# Side-chain swaps in an antibody Fv against eIF3 subunit M

The target was eukaryotic translation initiation factor 3 subunit M (eif3m) from Schizosaccharomyces pombe, possibly a single domain of it. The modelled site was a mostly helical surface with a little adjoining loop.

Target sequence: DDEQSFAFLLEAVKMDNSTADEAVRELVQRAVNSPKYFFFDDIVTLPPVQQLEQSTLQLLGILSGGMTDDYVSWVAENHAHCQHQKFDEDAIARKMKLLTIASLATQAPNNTLSYGDVAKSLKIDENEVELWIIDVIRAGLVEGRMSQLTKTLSIHRSSY

Starting Fv: VH: EVTLKESGPALVKPTQTLTLTCTFSGFSLSTRGVGVGWIRQPPGKALEWLANIYWNDDKYYNPSLKNRLTISKDTSKNQVVLTMTNMDPVDTATYYCARIYYGSYFDYWGQGTMVTVSS VL: DIQMTQSPSSLSASVGDRVTITCLASQSISSYLAWYQQKPGKAPKLLIYAASSLQSGVPSRFSGSGSGTDYTLTISSLQPEDFATYYCQQHYSTPRTFGGGTKVEIK

The two are predicted to dock like this:
Amino acid sequence: DDEQSFAFLLEAVKMDNSTADEAVRELVQRAVNSPKYFFFDDIVTLPPVQQLEQSTLQLLGILSGGMTDDYVSWVAENHAHCQHQKFDEDAIARKMKLLTIASLATQAPNNTLSYGDVAKSLKIDENEVELWIIDVIRAGLVEGRMSQLTKTLSIHRSSY
Amino acid sequence: EVTLKESGPALVKPTQTLTLTCTFSGFSLSTRGVGVGWIRQPPGKALEWLANIYWNDDKYYNPSLKNRLTISKDTSKNQVVLTMTNMDPVDTATYYCARIYYGSYFDYWGQGTMVTVSS
Amino acid sequence: DIQMTQSPSSLSASVGDRVTITCLASQSISSYLAWYQQKPGKAPKLLIYAASSLQSGVPSRFSGSGSGTDYTLTISSLQPEDFATYYCQQHYSTPRTFGGGTKVEIK
Repeated sequence: DDEQSFAFLLEAVKMDNSTADEAVRELVQRAVNSPKYFFFDDIVTLPPVQQLEQSTLQLLGILSGGMTDDYVSWVAENHAHCQHQKFDEDAIARKMKLLTIASLATQAPNNTLSYGDVAKSLKIDENEVELWIIDVIRAGLVEGRMSQLTKTLSIHRSSY
Repeated sequence: EVTLKESGPALVKPTQTLTLTCTFSGFSLSTRGVGVGWIRQPPGKALEWLANIYWNDDKYYNPSLKNRLTISKDTSKNQVVLTMTNMDPVDTATYYCARIYYGSYFDYWGQGTMVTVSS
Repeated sequence: DIQMTQSPSSLSASVGDRVTITCLASQSISSYLAWYQQKPGKAPKLLIYAASSLQSGVPSRFSGSGSGTDYTLTISSLQPEDFATYYCQQHYSTPRTFGGGTKVEIK
């Protein structure tokens, strides 16, 4: 079970600051590539993770607090690094779009996020926005109610 | 209309520090995804990338020159500055600044400024 | 560093000719390749990015193709304004590196 083995790996690295370099790298690779893992503060702060390459630490910083455009700029300079580390650029791009929506939701005035703002931030067509909002809700990052009439997401809760 | 223009000394003595300024218009480094890079070309030779700086102040340097280069920006003045220490006659080249937008390739270039390094 | 080898280093052609220029990378660059045109005394001008994407304002007679290590710039019908030097540039890894150039001259 991939979820159980990832959880065991994360717990092992948390419990032992001298964890082998291969295990730490596997943890990071699985976390960044996983469509289900979103909370990178838990990883970036681990002492053995802090010993990794600057490019990897930059990516983890973007995943823990950045937006889609931060990733797009970073990956343009780091295609070879991603290849070497086996980071899936497309999986990470998708994750960054979900995290960007979650960040926008947390900051949304009056708990209302317009589809226009989402489309602008993600650089997508407005008619794609509802599919992305469905995905961010399925990921558990946002709870809310969509309105096609007003083209808004009314936010009930944001975990991010 | 996007324009970029390089400015700095035409002549530098060996060991001196070169400071080049790129002044641009038609875009801003406050725009997400935007960057400016520096590229040089010795007379009759190929282009060589030097450094990139992005809107969020991320910086990337050619590793072969990393200890000699510093890049910075002043977003309010629409300027990017490149400093290159310990100049040598082999550094004689035309120096270009160029815009980056969402990729590490250069969609708009300045006219270039020729820098000669000699006694 | 990824070396970019262009061929030929120069060629002579007539207006209307189909011109093909190749660029070989020392390792796979996954189609992260740009092409530039440079006329004497002028700055380079971007033609193609991402191996095959035509930059806005560039005539459709220019096209790019290739993958992995092997890339090609094609000018389908050479025009008088196309006599210039052409450079490839990989945008896959640091440092960004350019080919040595291909000079296209009047026959």

Residues are numbered sequentially along each chain, not by an antibody scheme. All structures and binding effects described here were computed, and none was measured.

Variant 1. VH D58K in CDR-H2 and VL H91S in CDR-L3 were made together in the starting Fv, which had no reliable pose from which to read contacts. The variant's affinity was estimated to be higher than that of the start, and it became the current lead. Its pose was also uncertain, so neither the charge reversal nor the smaller VL side chain could be credited.

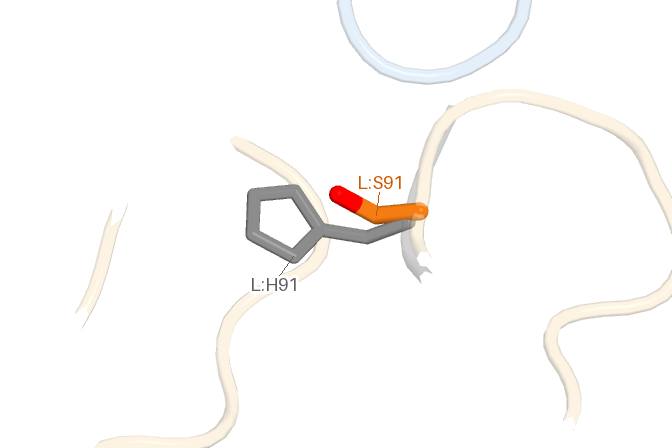
VL H91S is shown with the old side chain gray and the new one orange; target residues are blue in close-ups, but none lies near enough here. Only one of the repeated predictions is pictured each time, with dashes for its possible hydrogen bonds; the discussion ignores those that don't recur across predictions.

Variant 2. VL A50Y put a large aromatic ring in CDR-L2, replacing an alanine whose contacts were unknown. By the model's reckoning, this was a weaker binder than the current lead, and alanine stayed. No dependable pose emerged to explain the loss.

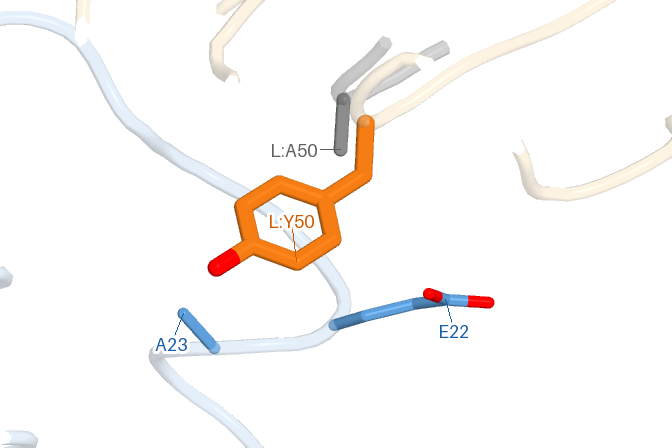
VL A50Y is shown with target E22 and A23, the old binder laid onto the new pose.

Variant 3. VH Y101P replaced a CDR-H3 tyrosine, again with no contacts that could be assigned. Predicted affinity following the swap turned out much higher, and it was carried forward. The Fv now had a defined pose, although the proline made no lasting contact with the target. Proline restricts the backbone, so it may have helped shape the loop and present its neighbours.

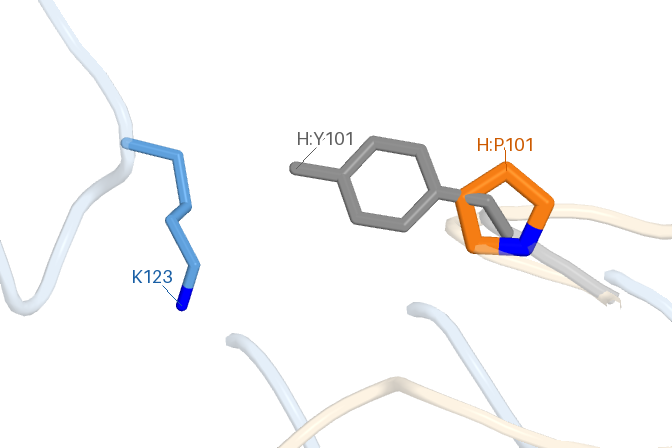
VH Y101P is shown beside target K123.

Variant 4. VL Y92W in CDR-L3 came with the reversions VH K58D and P101Y. VL Y92 had rested against target H79, A80 and Q83, with a backbone-to-backbone hydrogen bond to A80, while neither VH residue had a steady partner. Affinity was estimated to be far lower than that of the current lead. The pose became uncertain, and any cost of the bulkier ring could not be separated from the reversions.

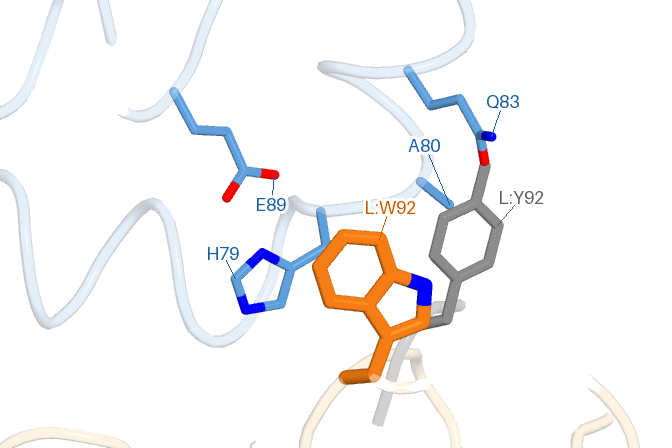
VL Y92W is shown with target H79, A80, Q83 and E89.

Variant 5. VH S104T added a methyl group to a CDR-H3 serine that lay against target A76, alongside VH K58D and P101Y at the two noncontacting positions. The model rated this a much weaker binder than the current lead. It gave no reliable pose, and the resemblance to variant 4 cast suspicion on the shared reversions.

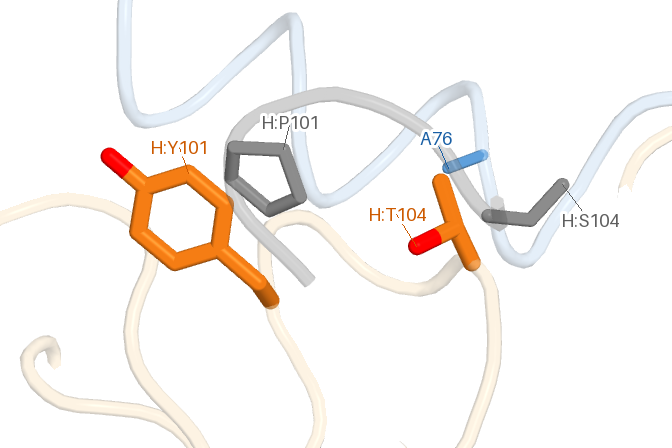
VH S104T and P101Y are shown with target A76.

Variant 6. VH Y102W enlarged a CDR-H3 ring that had packed against target V72 and K123, again with VH K58D and P101Y. Computed affinity turned out far lower, and the current lead stood. With the placement unresolved and the same reversions present, this said little about tryptophan itself.

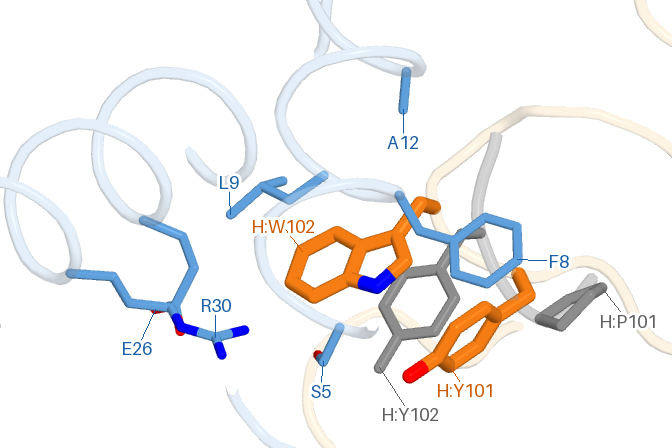
VH Y102W and P101Y are shown with target S5, F8, L9, A12, E26 and R30, the old binder laid onto the new pose.

Variant 7. VL S31R in CDR-L1 accompanied VH K58D and P101Y; none of the old residues had held a target contact. Affinity was estimated to be slightly lower than that of the current lead, and the swaps were dropped. VH Y101 grazed target K123, and VH S104 gained a hydrogen bond to the backbone of target A76. Tyrosine at VH 101 was thus compatible with a defined pose. VL R31 had no steady partner, so contacts did not explain why the loss was so mild.

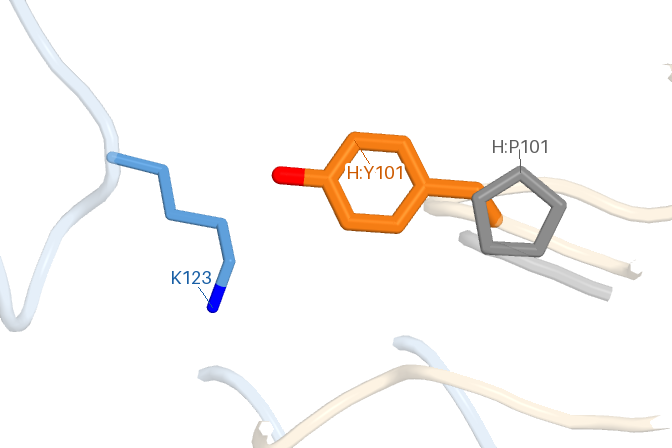
VH P101Y is shown beside target K123.

Variant 8. VH K58D and P101D placed acids at two positions that had no persistent contact with the target. By the model's reckoning, the variant was a stronger binder, and it became the current lead. Neither aspartate engaged the target. Loop shape or overall charge may have mattered, but the gain belonged to the pair.

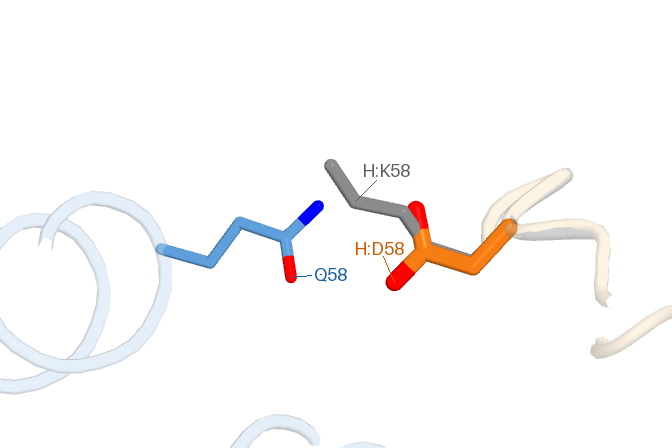
VH K58D is shown with target Q58.

Variant 9. VH D101Y and S104D moved the acid along CDR-H3. VH D101 had no steady partner, and VH S104 had only brushed target A76 and H79. Predicted affinity turned out far lower, and both swaps were discarded. No trustworthy pose remained. An acid near target E77 could have been unfavourable, but the returning tyrosine was also a suspect.

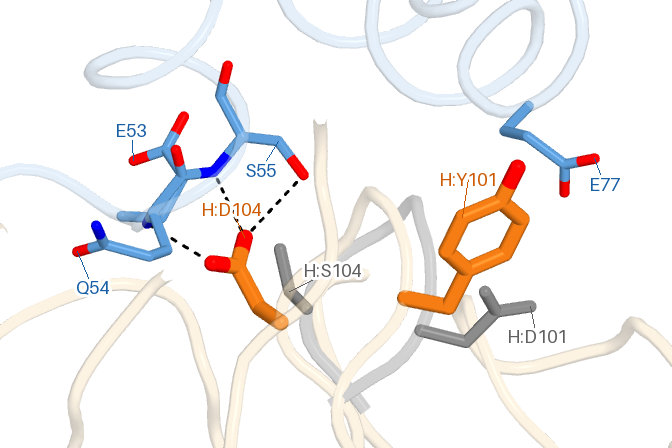
VH S104D and D101Y are shown with target E53, Q54, S55 and E77, the old binder laid onto the new pose.

Variant 10. VH R32S in CDR-H1 was paired with VH D101Y. The arginine had packed against target M67 and D69 and formed salt bridges with target D69 and D70. Affinity was estimated to be close to that of the current lead, which was retained. VH S32 touched and hydrogen-bonded to target D69, VH N56 gained a hydrogen bond to target D70, and VH Y101 had no stable contact. Neutral donors may have stood in for the salt bridges, though the two swaps could also have offset each other.

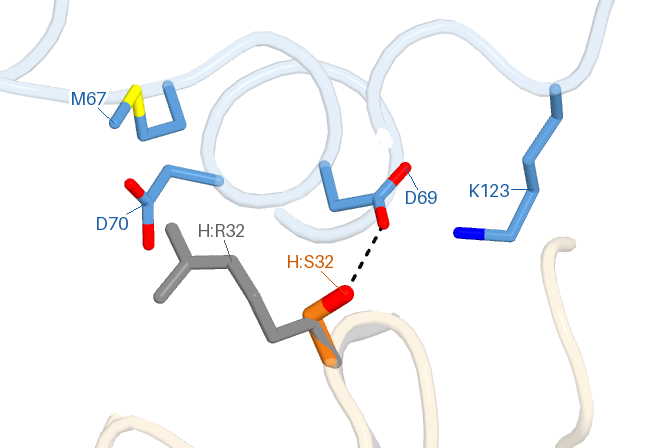
VH R32S is shown with target M67, D69, D70 and K123.

Variant 11. VH Y102F removed the hydroxyl from the ring lying against target V72 and K123, and VH D101Y changed its noncontacting neighbour. The model judged this a far weaker binder than the current lead. Its pose was too uncertain to interpret, and neither swap could be blamed alone.

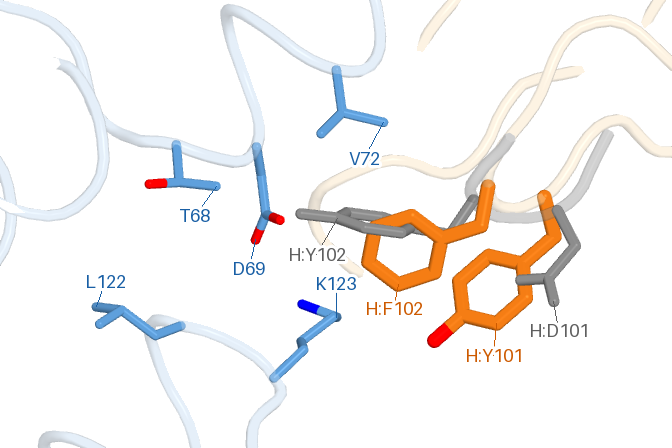
VH Y102F and D101Y are shown with target T68, D69, V72, L122 and K123.

Variant 12. VL T94H replaced a CDR-L3 threonine in glancing contact with target E77, together with VH D101Y. Modelled affinity turned out much lower, leaving the current lead in place. There was no reliable pose, as in several other variants carrying VH Y101, so the histidine's own effect remained unknown.

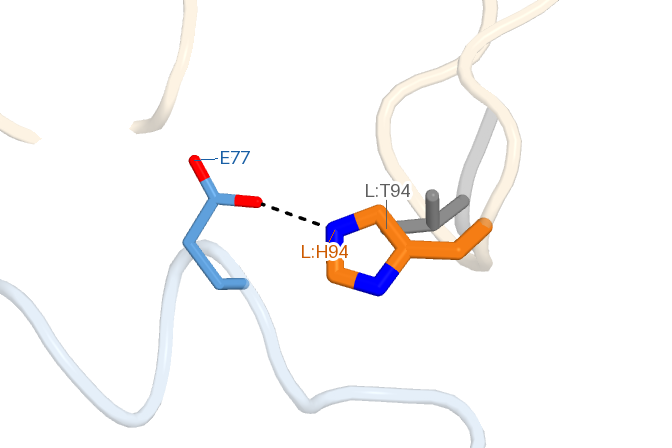
VL T94H is shown beside target E77.

Variant 13. VH G103S alone replaced a CDR-H3 glycine that had no steady target contact. Affinity was estimated to be higher than that of the current lead, and the serine was kept. It made no lasting contact either. Serine allows fewer backbone conformations than glycine and may have steadied the loop, where neighbouring VH Y102 now also reached target D69.

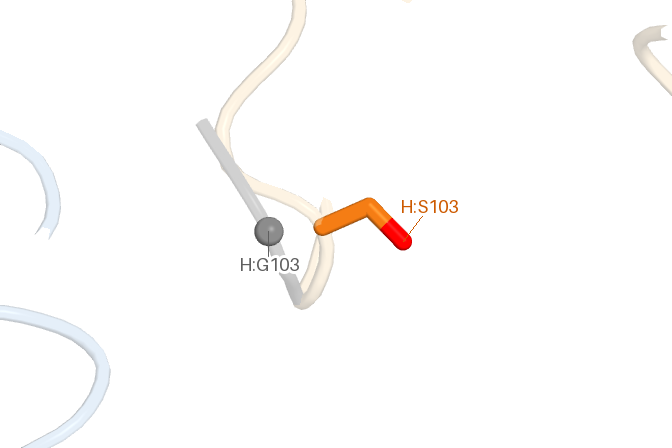
VH G103S is shown, with no target residue near enough to draw.

Variant 14. VH T31Y in CDR-H1 came with VH D101Y and S103G, all at positions without regular target contact. By the model's reckoning, this was a much weaker binder than the current lead. The pose was no longer defined. Restoring the starting CDR-H3 was a plausible cause, although VH T31Y was never tested alone.

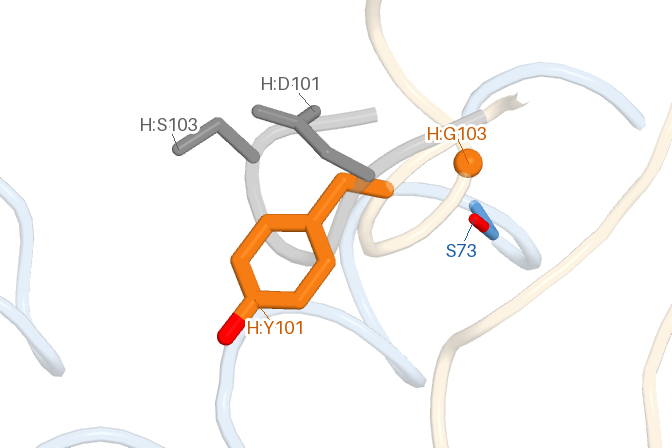
VH S103G and D101Y are shown with target S73, the old binder laid onto the new pose.

Variant 15. VH Y102F was made by itself. The tyrosine had hydrogen-bonded to target D69 and packed against target D69, V72 and K123. Predicted affinity turned out lower, and tyrosine stayed. Phenylalanine kept only the contact with target K123, suggesting that the hydroxyl both bonded to the acid and held the ring against the helix.

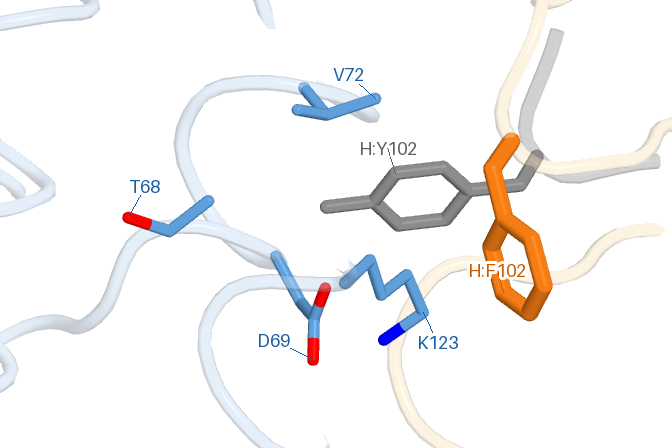
VH Y102F is shown with target T68, D69, V72 and K123.

Variant 16. VH D101P and S103G changed the two noncontacting residues flanking VH Y102. Affinity was estimated to be slightly lower than that of the current lead, and neither swap was kept. Proline again had no steady partner, while glycine lightly touched target V72 and A76. The small loss suggested that proline was a reasonable alternative to aspartate, and that VH K58D may have contributed to the gain in variant 8.

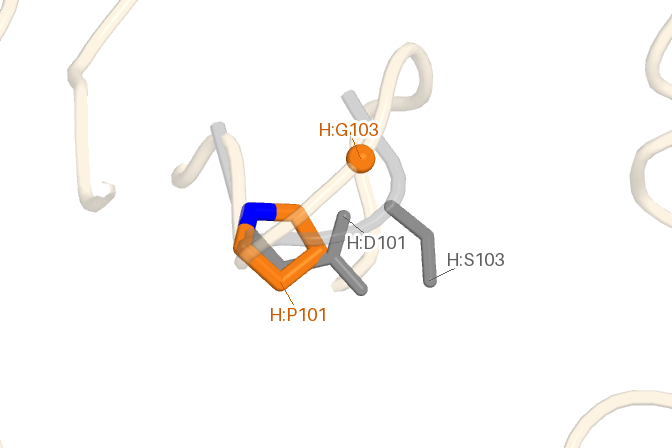
VH S103G and D101P are shown, with no target residue near enough to draw.

The best design overall was variant 13, which differed from the start by VH Y101D, VH G103S and VL H91S. Its predicted binding was far better than that of the start, and its interface was modelled with moderate confidence.

Final Fv: VH: EVTLKESGPALVKPTQTLTLTCTFSGFSLSTRGVGVGWIRQPPGKALEWLANIYWNDDKYYNPSLKNRLTISKDTSKNQVVLTMTNMDPVDTATYYCARIDYSSYFDYWGQGTMVTVSS VL: DIQMTQSPSSLSASVGDRVTITCLASQSISSYLAWYQQKPGKAPKLLIYAASSLQSGVPSRFSGSGSGTDYTLTISSLQPEDFATYYCQQSYSTPRTFGGGTKVEIK

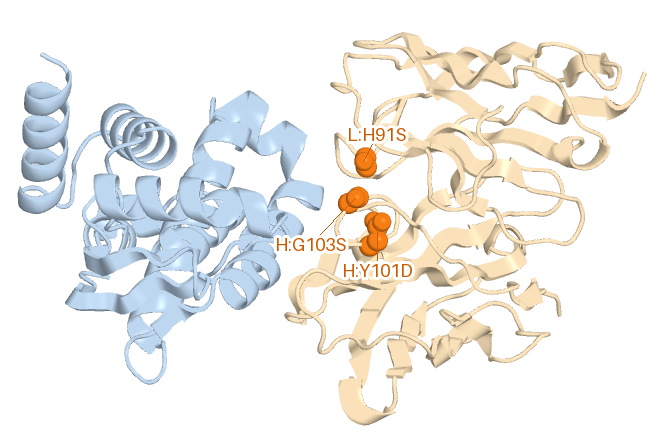
The whole final complex is shown with the target pale blue, the binder pale orange and the side chains that differ from the start as orange spheres.

The predictions favoured a binder that met this acidic helical surface with hydrogen-bonding aromatics and well-placed donors. Target D69 and D70 formed salt bridges with VH R32, although serine served comparably there when paired with VH Y101. VH W55 lay over the same acids and hydrogen-bonded to target S73. Target E77 took hydrogen bonds from VH N52 and Y54, packing from VH Y60 and a salt bridge from VL R96. Further along, VL Y32 bonded to target H79 and E89, VL Y92 covered target H79 and A80, and the small VH S104 sat against target A76. Most of these roles rested on the modelled structure alone. The clearest tested preference was for tyrosine over phenylalanine at VH 102.

The predictions also favoured changes that made no direct contact: aspartate or proline at VH 101 and serine at VH 103. VL S91 was carried along but never isolated. The swaps to avoid were VH Y102F, VL A50Y in the one background tested, and a return to VH Y101, which usually, though not always, came with a large predicted loss.